Engineer: The target is a UspA domain protein from Burkholderia: MYSLILTALDGSPSSEFAFNEAFMIASLAKASLLAISVVERAASPVDPGLPFAEVDTGRPGPQVVARALERARNICATYDVPCIARAVDSCGDGVAATIVRVAAEQGADLIVAGTRGTHGLHRHWLGSVAEQLMRTAGCPVLLVRLPAGLCGSTG

The starting nanobody, numbered sequentially along its chain, is: QVQLVESGGGSVQAGGSLRLSCAASGYTLSNYIVAWFRQAPGKGDERVAVIFSRYGMPNYADSVKGRFTISQDNAKNTVYLQMNSLKPEDTALYYCASESYLALLLNPENWGQGTQVTVSS

Predicted starting complex, target first:
């Protein structure tokens, strides 16, 4: 059915649940899994006059990314699912564009991604990455939502 | 108050069967990956069976494939390990562990004390 499934990891529970789904599909289909973490580099070193603590981008730190990729490698090894898990530079393109580029370059035939969408009282829309994947991906996209009670609502 | 309790161990002759239970209190096992491990004398820990409880998706070590079956009963919040065609080399302390989300049980959040299985030739 599928031969190469791409999933994106950012260390969040949403992305880890999406990985679980991608992993299950890959195991059942005997497909390979490509787990990537998109990294956005700073344009230049921090100004020497500013404390490092002021550079809080809200994105996961390098340790969180490394741990997520290591977890992906380990479960794939446990279940004998062929797997590459790596960080990928966005090269200024944004997260969704990077995912689509890598999927095209590697020949992925399914992208599995988490949502940043709401479950509740706010507008019912997908996160910007998930929405962009739906618009621009050249292969099927499976969006995975967290089960109720595992993450705070967006309200 | 979060607890895993194993039971069902004991002594059996080679070729016999045992069923181990891993009962959880203080949390819902169906939200976790649950594994059975064993530790034989002089050996490290071996993961013998694992189940993605949400998906009901088991996996087994080659040494036990076809002989052991992991299953779950969500109503009892319990995971079982049915061990058939037991061999003397299956003698070990058996224990269960759980991890949430994408858990490869590298750092189990909860594990039990273990139950001894002894298989005589």
């Amino acid at each position: 059915m599928y031969s190469l499934i791409l999933t994106a990891l950012d260390g969040s529970p949403s992305s880890e649940f999406a990985f679980n789904e991608a992993f299950m599909i890959a195991s059942l289909a005997k497909a390979s899994l490509l787990a990537i973490s998109v990294v956005e580099r700073a344009a230049s070193p921090v100004d020497p006059g500013l404390p490092f603590a002021e550079v809080d981008t809200g994105r996961p730190g390098p340790q969180v990314v490394a741990r997520a990729l290591e977890r992906a490698r380990n479960i794939c090894a446990t279940y004998d699912v062929p797997c590459i898990a790596r960080a990928v530079d966005s090269c200024g393109d944004g997260v969704a564009a990077t995912i689509v580029r890598v999927a095209a370059e590697q020949g992925a035939d399914l992208i599995v991604a988490g949502t940043r969408g709401t479950h509740g009282l706010h507008r019912h829309w997908l996160g910007s990455v998930a929405e962009q994947l739906m618009r621009t991906a050249g292969c099927p996209v499976l969006l995975v939502r967290l089960p109720a009670g595992l993450c705070g609502s967006t309200g | 108050q979060v607890q895993l309790v194993e039971s069902g161990g004991g002594s059996v002759q080679a070729g016999g069967s045992l069923r181990l239970s891993c009962a959880a209190s203080g949390y819902t096992l169906s939200n976790y990956i649950v594994a059975w491990f064993r530790q034989a004398p002089g050996k490290g820990d071996e993961r013998v069976a694992v189940i993605f409880s949400r998906y009901g998706m088991p996996n087994y070590a080659d040494s036990v494939k076809g002989r052991f079956t992991i299953s779950q009963d969500n109503a009892k919040n319990t995971v079982y390990l049915q061990m058939n065609s037991l061999k003397p080399e299956d003698t070990a302390l058996y224990y269960c562990a759980s991890e949430s989300y994408l858990a490869l049980l590298l750092n189990p959040e909860n594990w039990g004390q273990g139950t001894q299985v002894t298989v005589s030739s």

Analyst: All structures and binding outcomes here are predicted, and none is measured.

Engineer: What does R54D+L102N do to the nanobody?

Analyst: R54 in CDR2 rests on target F17, and L102 in CDR3 on target E16, F19, R71 and I75. The variant scores below the starting design, which remains the template. It has no reliable pose, so the cost of trading these contacts for short polar groups is only a possible explanation.

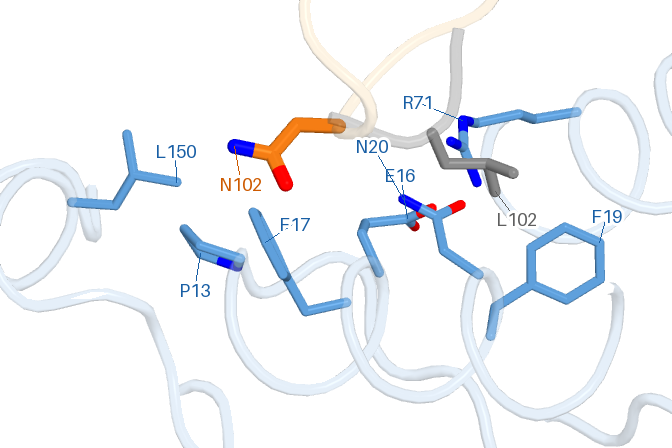
L102N is shown near target E16, F19 and R71, with the old side chain gray, the new one orange and target residues blue. The close-ups each come from a single predicted structure, whose polar contacts are dashed; only those that persist from model to model count as bonds in the text.

Engineer: And I33Y+R54K?

Analyst: I33 in CDR1 grazes target I75, while R54 meets target F17. The pair is computed to be unfavorable. Lysine keeps the charge and tyrosine adds bulk, but with the placement uncertain, contacts cannot explain the result.

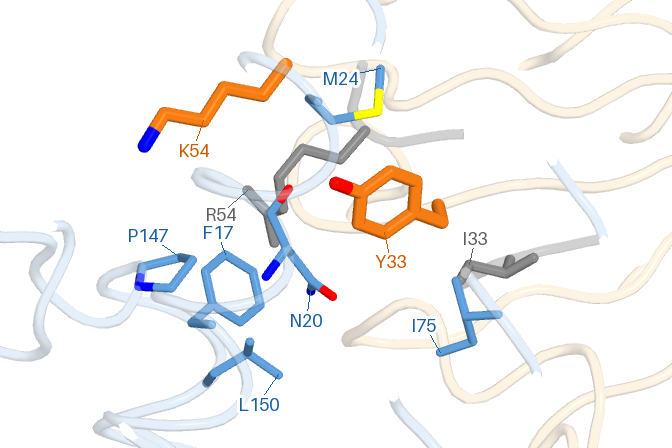
I33Y+R54K is shown with target F17, N20 and I75.

Engineer: How about Y55F+N59E, both in CDR2?

Analyst: Y55 hydrogen-bonds to target E21 and touches M24; binder N59 lies against target Y79. This variant is less likely to bind, by the model, and finds no convincing pose. Phenylalanine lacks the hydroxyl that can bond to E21, though the added negative charge could also matter.

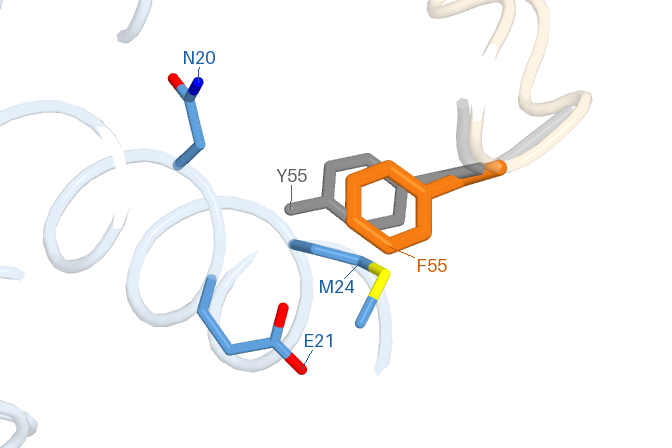
Y55F is laid onto the earlier design's pose beside target N20, E21 and M24.

Engineer: What happens with I33V+L102N?

Analyst: Both old residues reach target I75, and L102 also meets target E16, F19 and R71. The variant scores about level with the template, which stays. The pose shifts, V33 makes no lasting contact, and N102 only brushes target E16, F17 and N20. Asparagine seems tolerable here, hinting that R54D contributes to the earlier decline.

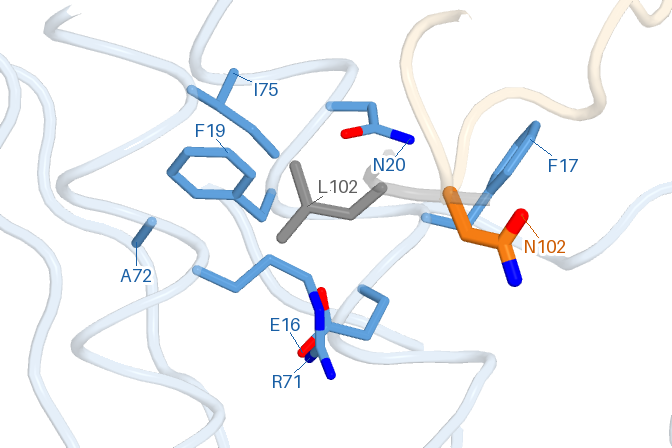
L102N is shown among target E16, F17, F19 and N20.

Engineer: What about S100L+A103L in CDR3?

Analyst: Neither small residue touches the target consistently. The mutations are predicted to be helpful, and this becomes the template. In a shifted pose, L100 meets target F17 and L150, and its backbone bonds to target N20. L103 nestles among target L9, E16, F19, R71 and A72. The leucines probably bury nonpolar surface that serine and alanine cannot reach.

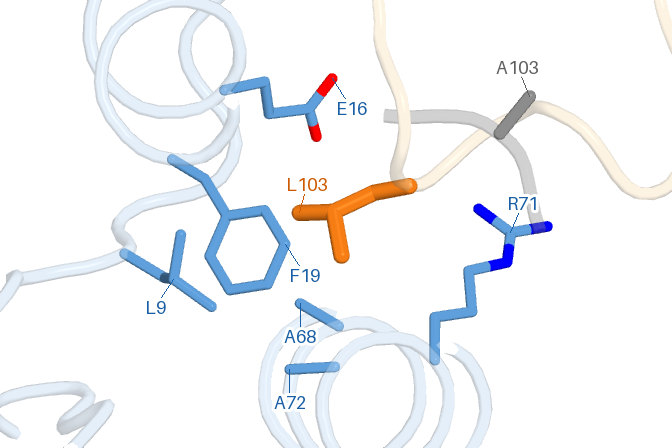
A103L is shown with target L9, E16, F19, R71 and A72.

Engineer: How does Y101L+L102F fare?

Analyst: Y101 covers target P13, E16, F17, L146 and T154. L102 contacts target F19, F23 and I75, with a backbone bond to N20. The variant is expected to be a weaker binder, and its placement is unresolved. Losing a broad ring at 101 or crowding 102 could be responsible.

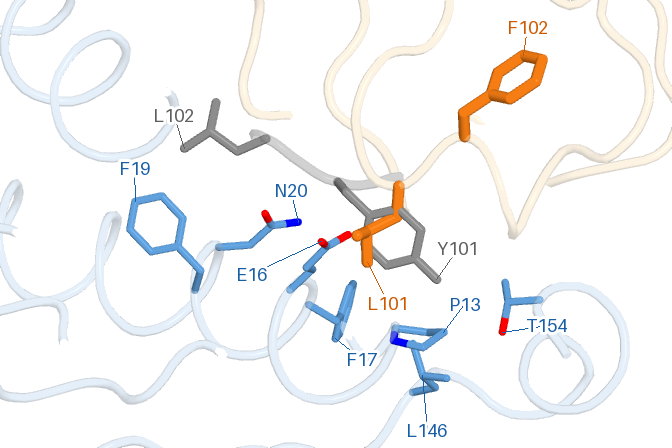
Y101L+L102F is laid onto the earlier design's pose near target P13, F17 and F19.

Engineer: And L100F+L102A?

Analyst: L100 sits against target F17 and L150, and L102 against target F19, F23 and I75. The pair is predicted to be harmless but no gain, so the template stands. F100 adds target L146 and P147, while A102 loses target F23 and I75. Both backbones still bond to target N20, and the packing changes may cancel.

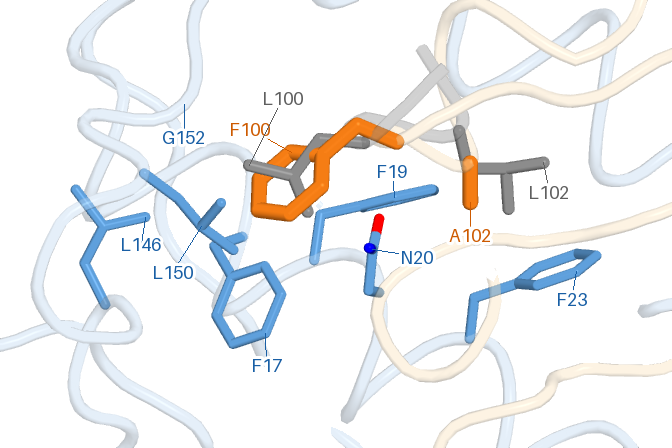
L100F+L102A is shown with target F17, F19, N20 and L150.

Engineer: What comes of M57Y+L102I?

Analyst: M57 in CDR2 touches target M24, and L102 occupies that same nonpolar patch. This variant scores above the template and replaces it. Y57 spans target M24 and L28. I102 keeps the backbone bond and contacts target N20, F23, M24 and I75. Binder L104 gains target R71, and binder L105 gains target I75 and Y79. Broader packing is the likely reason, though neither mutation is isolated.

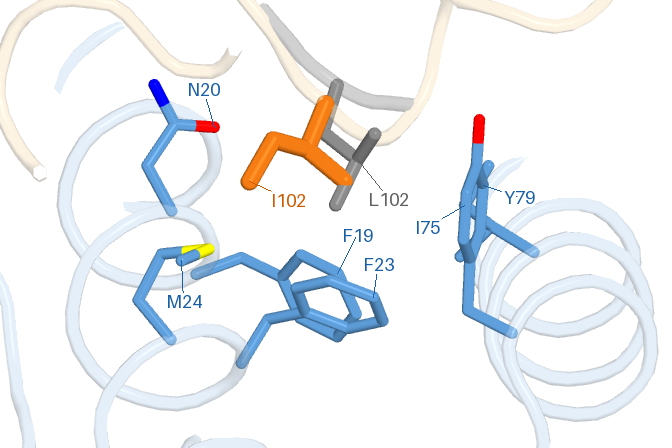
L102I is shown beside target N20, F23, M24 and I75.

Engineer: What about Y101N+L105R?

Analyst: Y101 lies over target P13, E16 and F17, and L105 over target I75 and Y79. The change is computed to be strongly unfavorable. No dependable pose emerges, but a small amide and a charged group plausibly suit these largely nonpolar patches poorly.

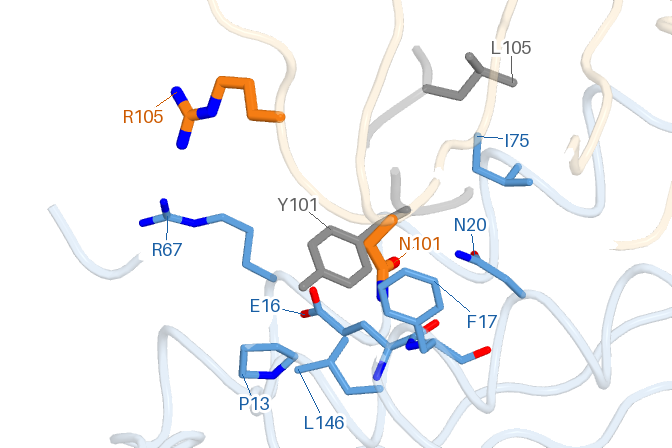
Y101N+L105R is shown with target P13, E16, F17 and I75.

Engineer: And Y101G+L106D?

Analyst: Y101 has those same partners, while L106 in CDR3 leans on target N74, I75 and T78. The variant scores far below the template. The pose moves, leaving G101 skimming target N20 and D106 against target R71. Binder D62 also nears the like-charged target D80. Removing a ring and a leucine probably strips CDR3 of important packing.

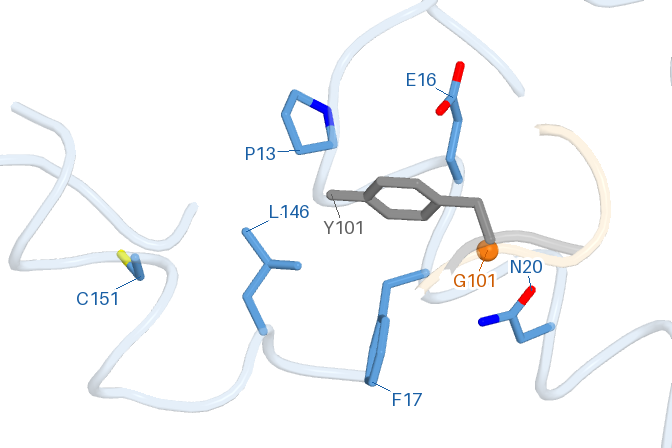
Y101G is shown near target P13, E16, F17 and N20.

Engineer: How does V50M+R54Y in CDR2 do?

Analyst: V50 touches target Y79, and R54 now forms a salt bridge with target E21. The variant is more likely to bind, by the model, and becomes the template. M50 keeps the Y79 contact, while Y54 lies against target F17 and P147. Binder framework residue R47 gains a salt bridge to target D80 and a bond to the T78 backbone. These gains apparently outweigh the lost bridge.

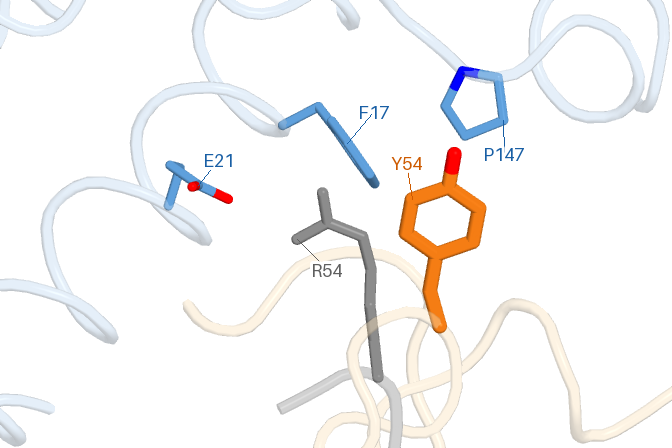
R54Y is shown with target F17, E21 and P147.

Engineer: What does M50I+Y55T give?

Analyst: M50 meets target Y79; Y55 bonds to target E21 and rests on M24. The pair is predicted to be very harmful. I50 still reaches Y79, but T55 retains only M24, presumably being too short for E21. Binder L104 and L105 also lose their packing.

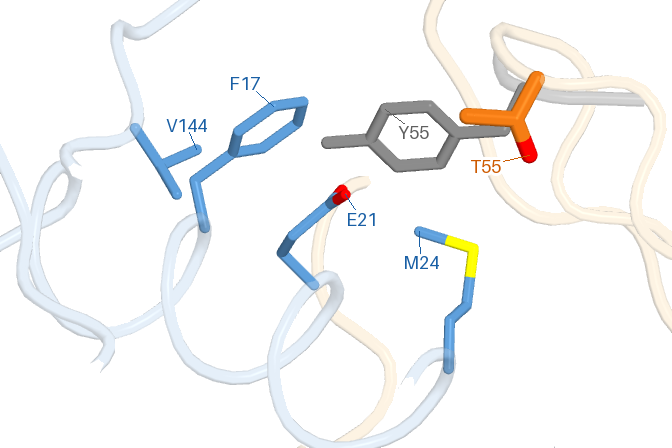
Y55T is shown beside target F17, E21 and M24.

Engineer: And M50I+Y54R?

Analyst: M50 again starts on target Y79, with Y54 on target F17 and P147. This is expected to be a much weaker binder. I50 keeps Y79, but R54 hardly reaches F17, and binder L104 and L105 lose their packing. The missing ring, the branching at 50, or both may be responsible.

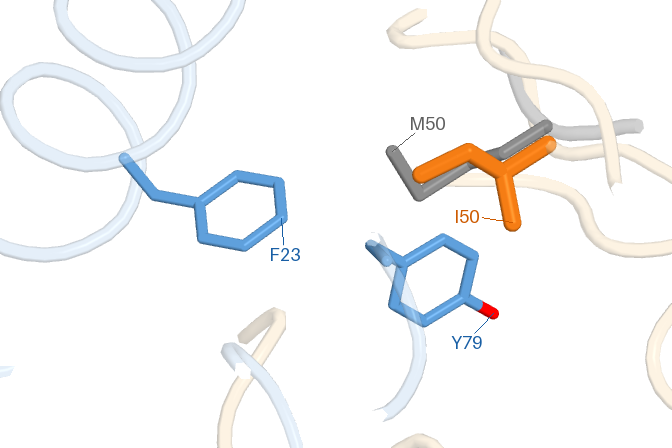
M50I is shown with target F23 and Y79.

Engineer: What about I102L+L103A?

Analyst: I102 contacts target F19, F23 and I75 and bonds to N20 through its backbone. L103 sits among target L9, E16, F19, R71 and A72. The variant is far less likely to bind, by the model, and has no trustworthy pose. Since an earlier template accommodates L102 beside L103, shrinking 103 is the likelier cause.

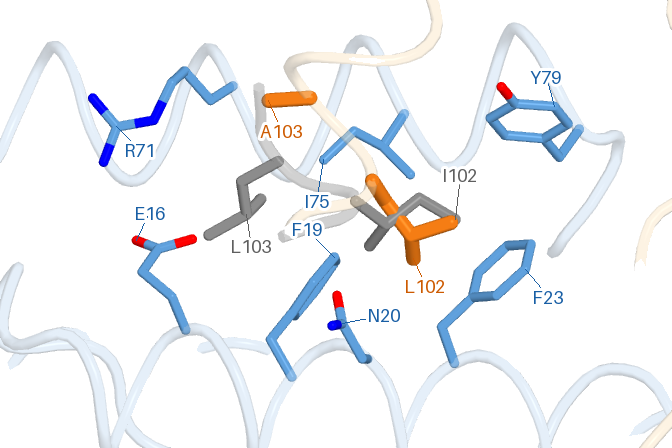
I102L+L103A is shown among target E16, F19, F23, R71 and I75.

Engineer: How does M50I+L104S fare?

Analyst: M50 rests on target Y79, and L104 on target R71. The variant scores below the template. I50 holds Y79, S104 only grazes R71, and binder L105 loses its packing. That loss recurs in every M50I variant, suggesting that isoleucine disturbs how CDR3 sits, although it never appears alone.

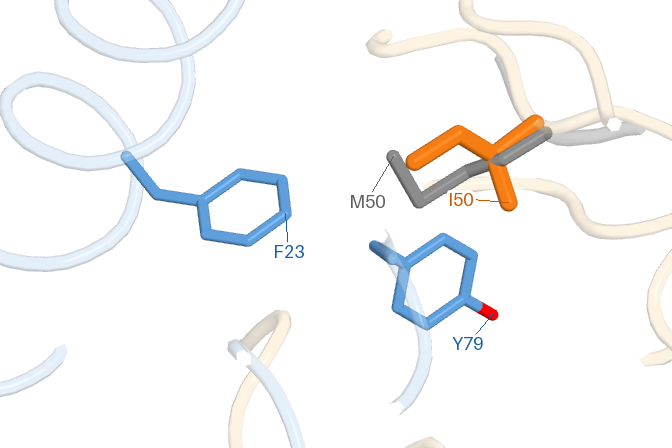
M50I is shown next to target F23 and Y79.

Engineer: Which design is best overall?

Analyst: The template carrying V50M+R54Y+M57Y+S100L+L102I+A103L scores far above the start and has a confidently predicted interface: QVQLVESGGGSVQAGGSLRLSCAASGYTLSNYIVAWFRQAPGKGDERVAMIFSYYGYPNYADSVKGRFTISQDNAKNTVYLQMNSLKPEDTALYYCASELYILLLLNPENWGQGTQVTVSS

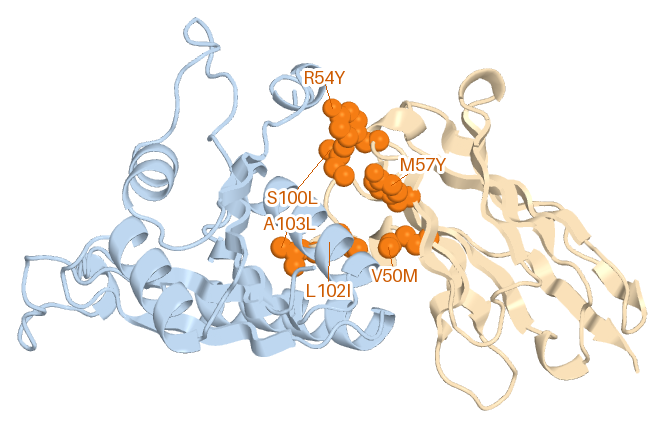
The whole final complex is shown with the target pale blue, the binder pale orange and side chains that differ from the start as orange spheres.

Engineer: What does this target want from a binder?

Analyst: The predictions favor a hydrophobic CDR3 spread across the target's helices. That means leucine or phenylalanine at 100, tyrosine at 101 over target P13 and F17, and leucine at 103 reaching target L9 and F19. Isoleucine suits the more tolerant position 102, and leucines at 104 to 106 cover the target from R71 to Y79. In CDR2, they favor methionine at 50 and aromatic rings at 52, 54, 55 and 57.

Polar links complete the modelled interface: binder Y55 to target E21, binder R47 to target D80, and the backbone at 100 and 102 to target N20. With the caution that the mutations come in pairs, the predictions argue against isoleucine at 50, removing tyrosine from 54, 55 or 101, shrinking 103, and putting polar or charged side chains at 104 to 106.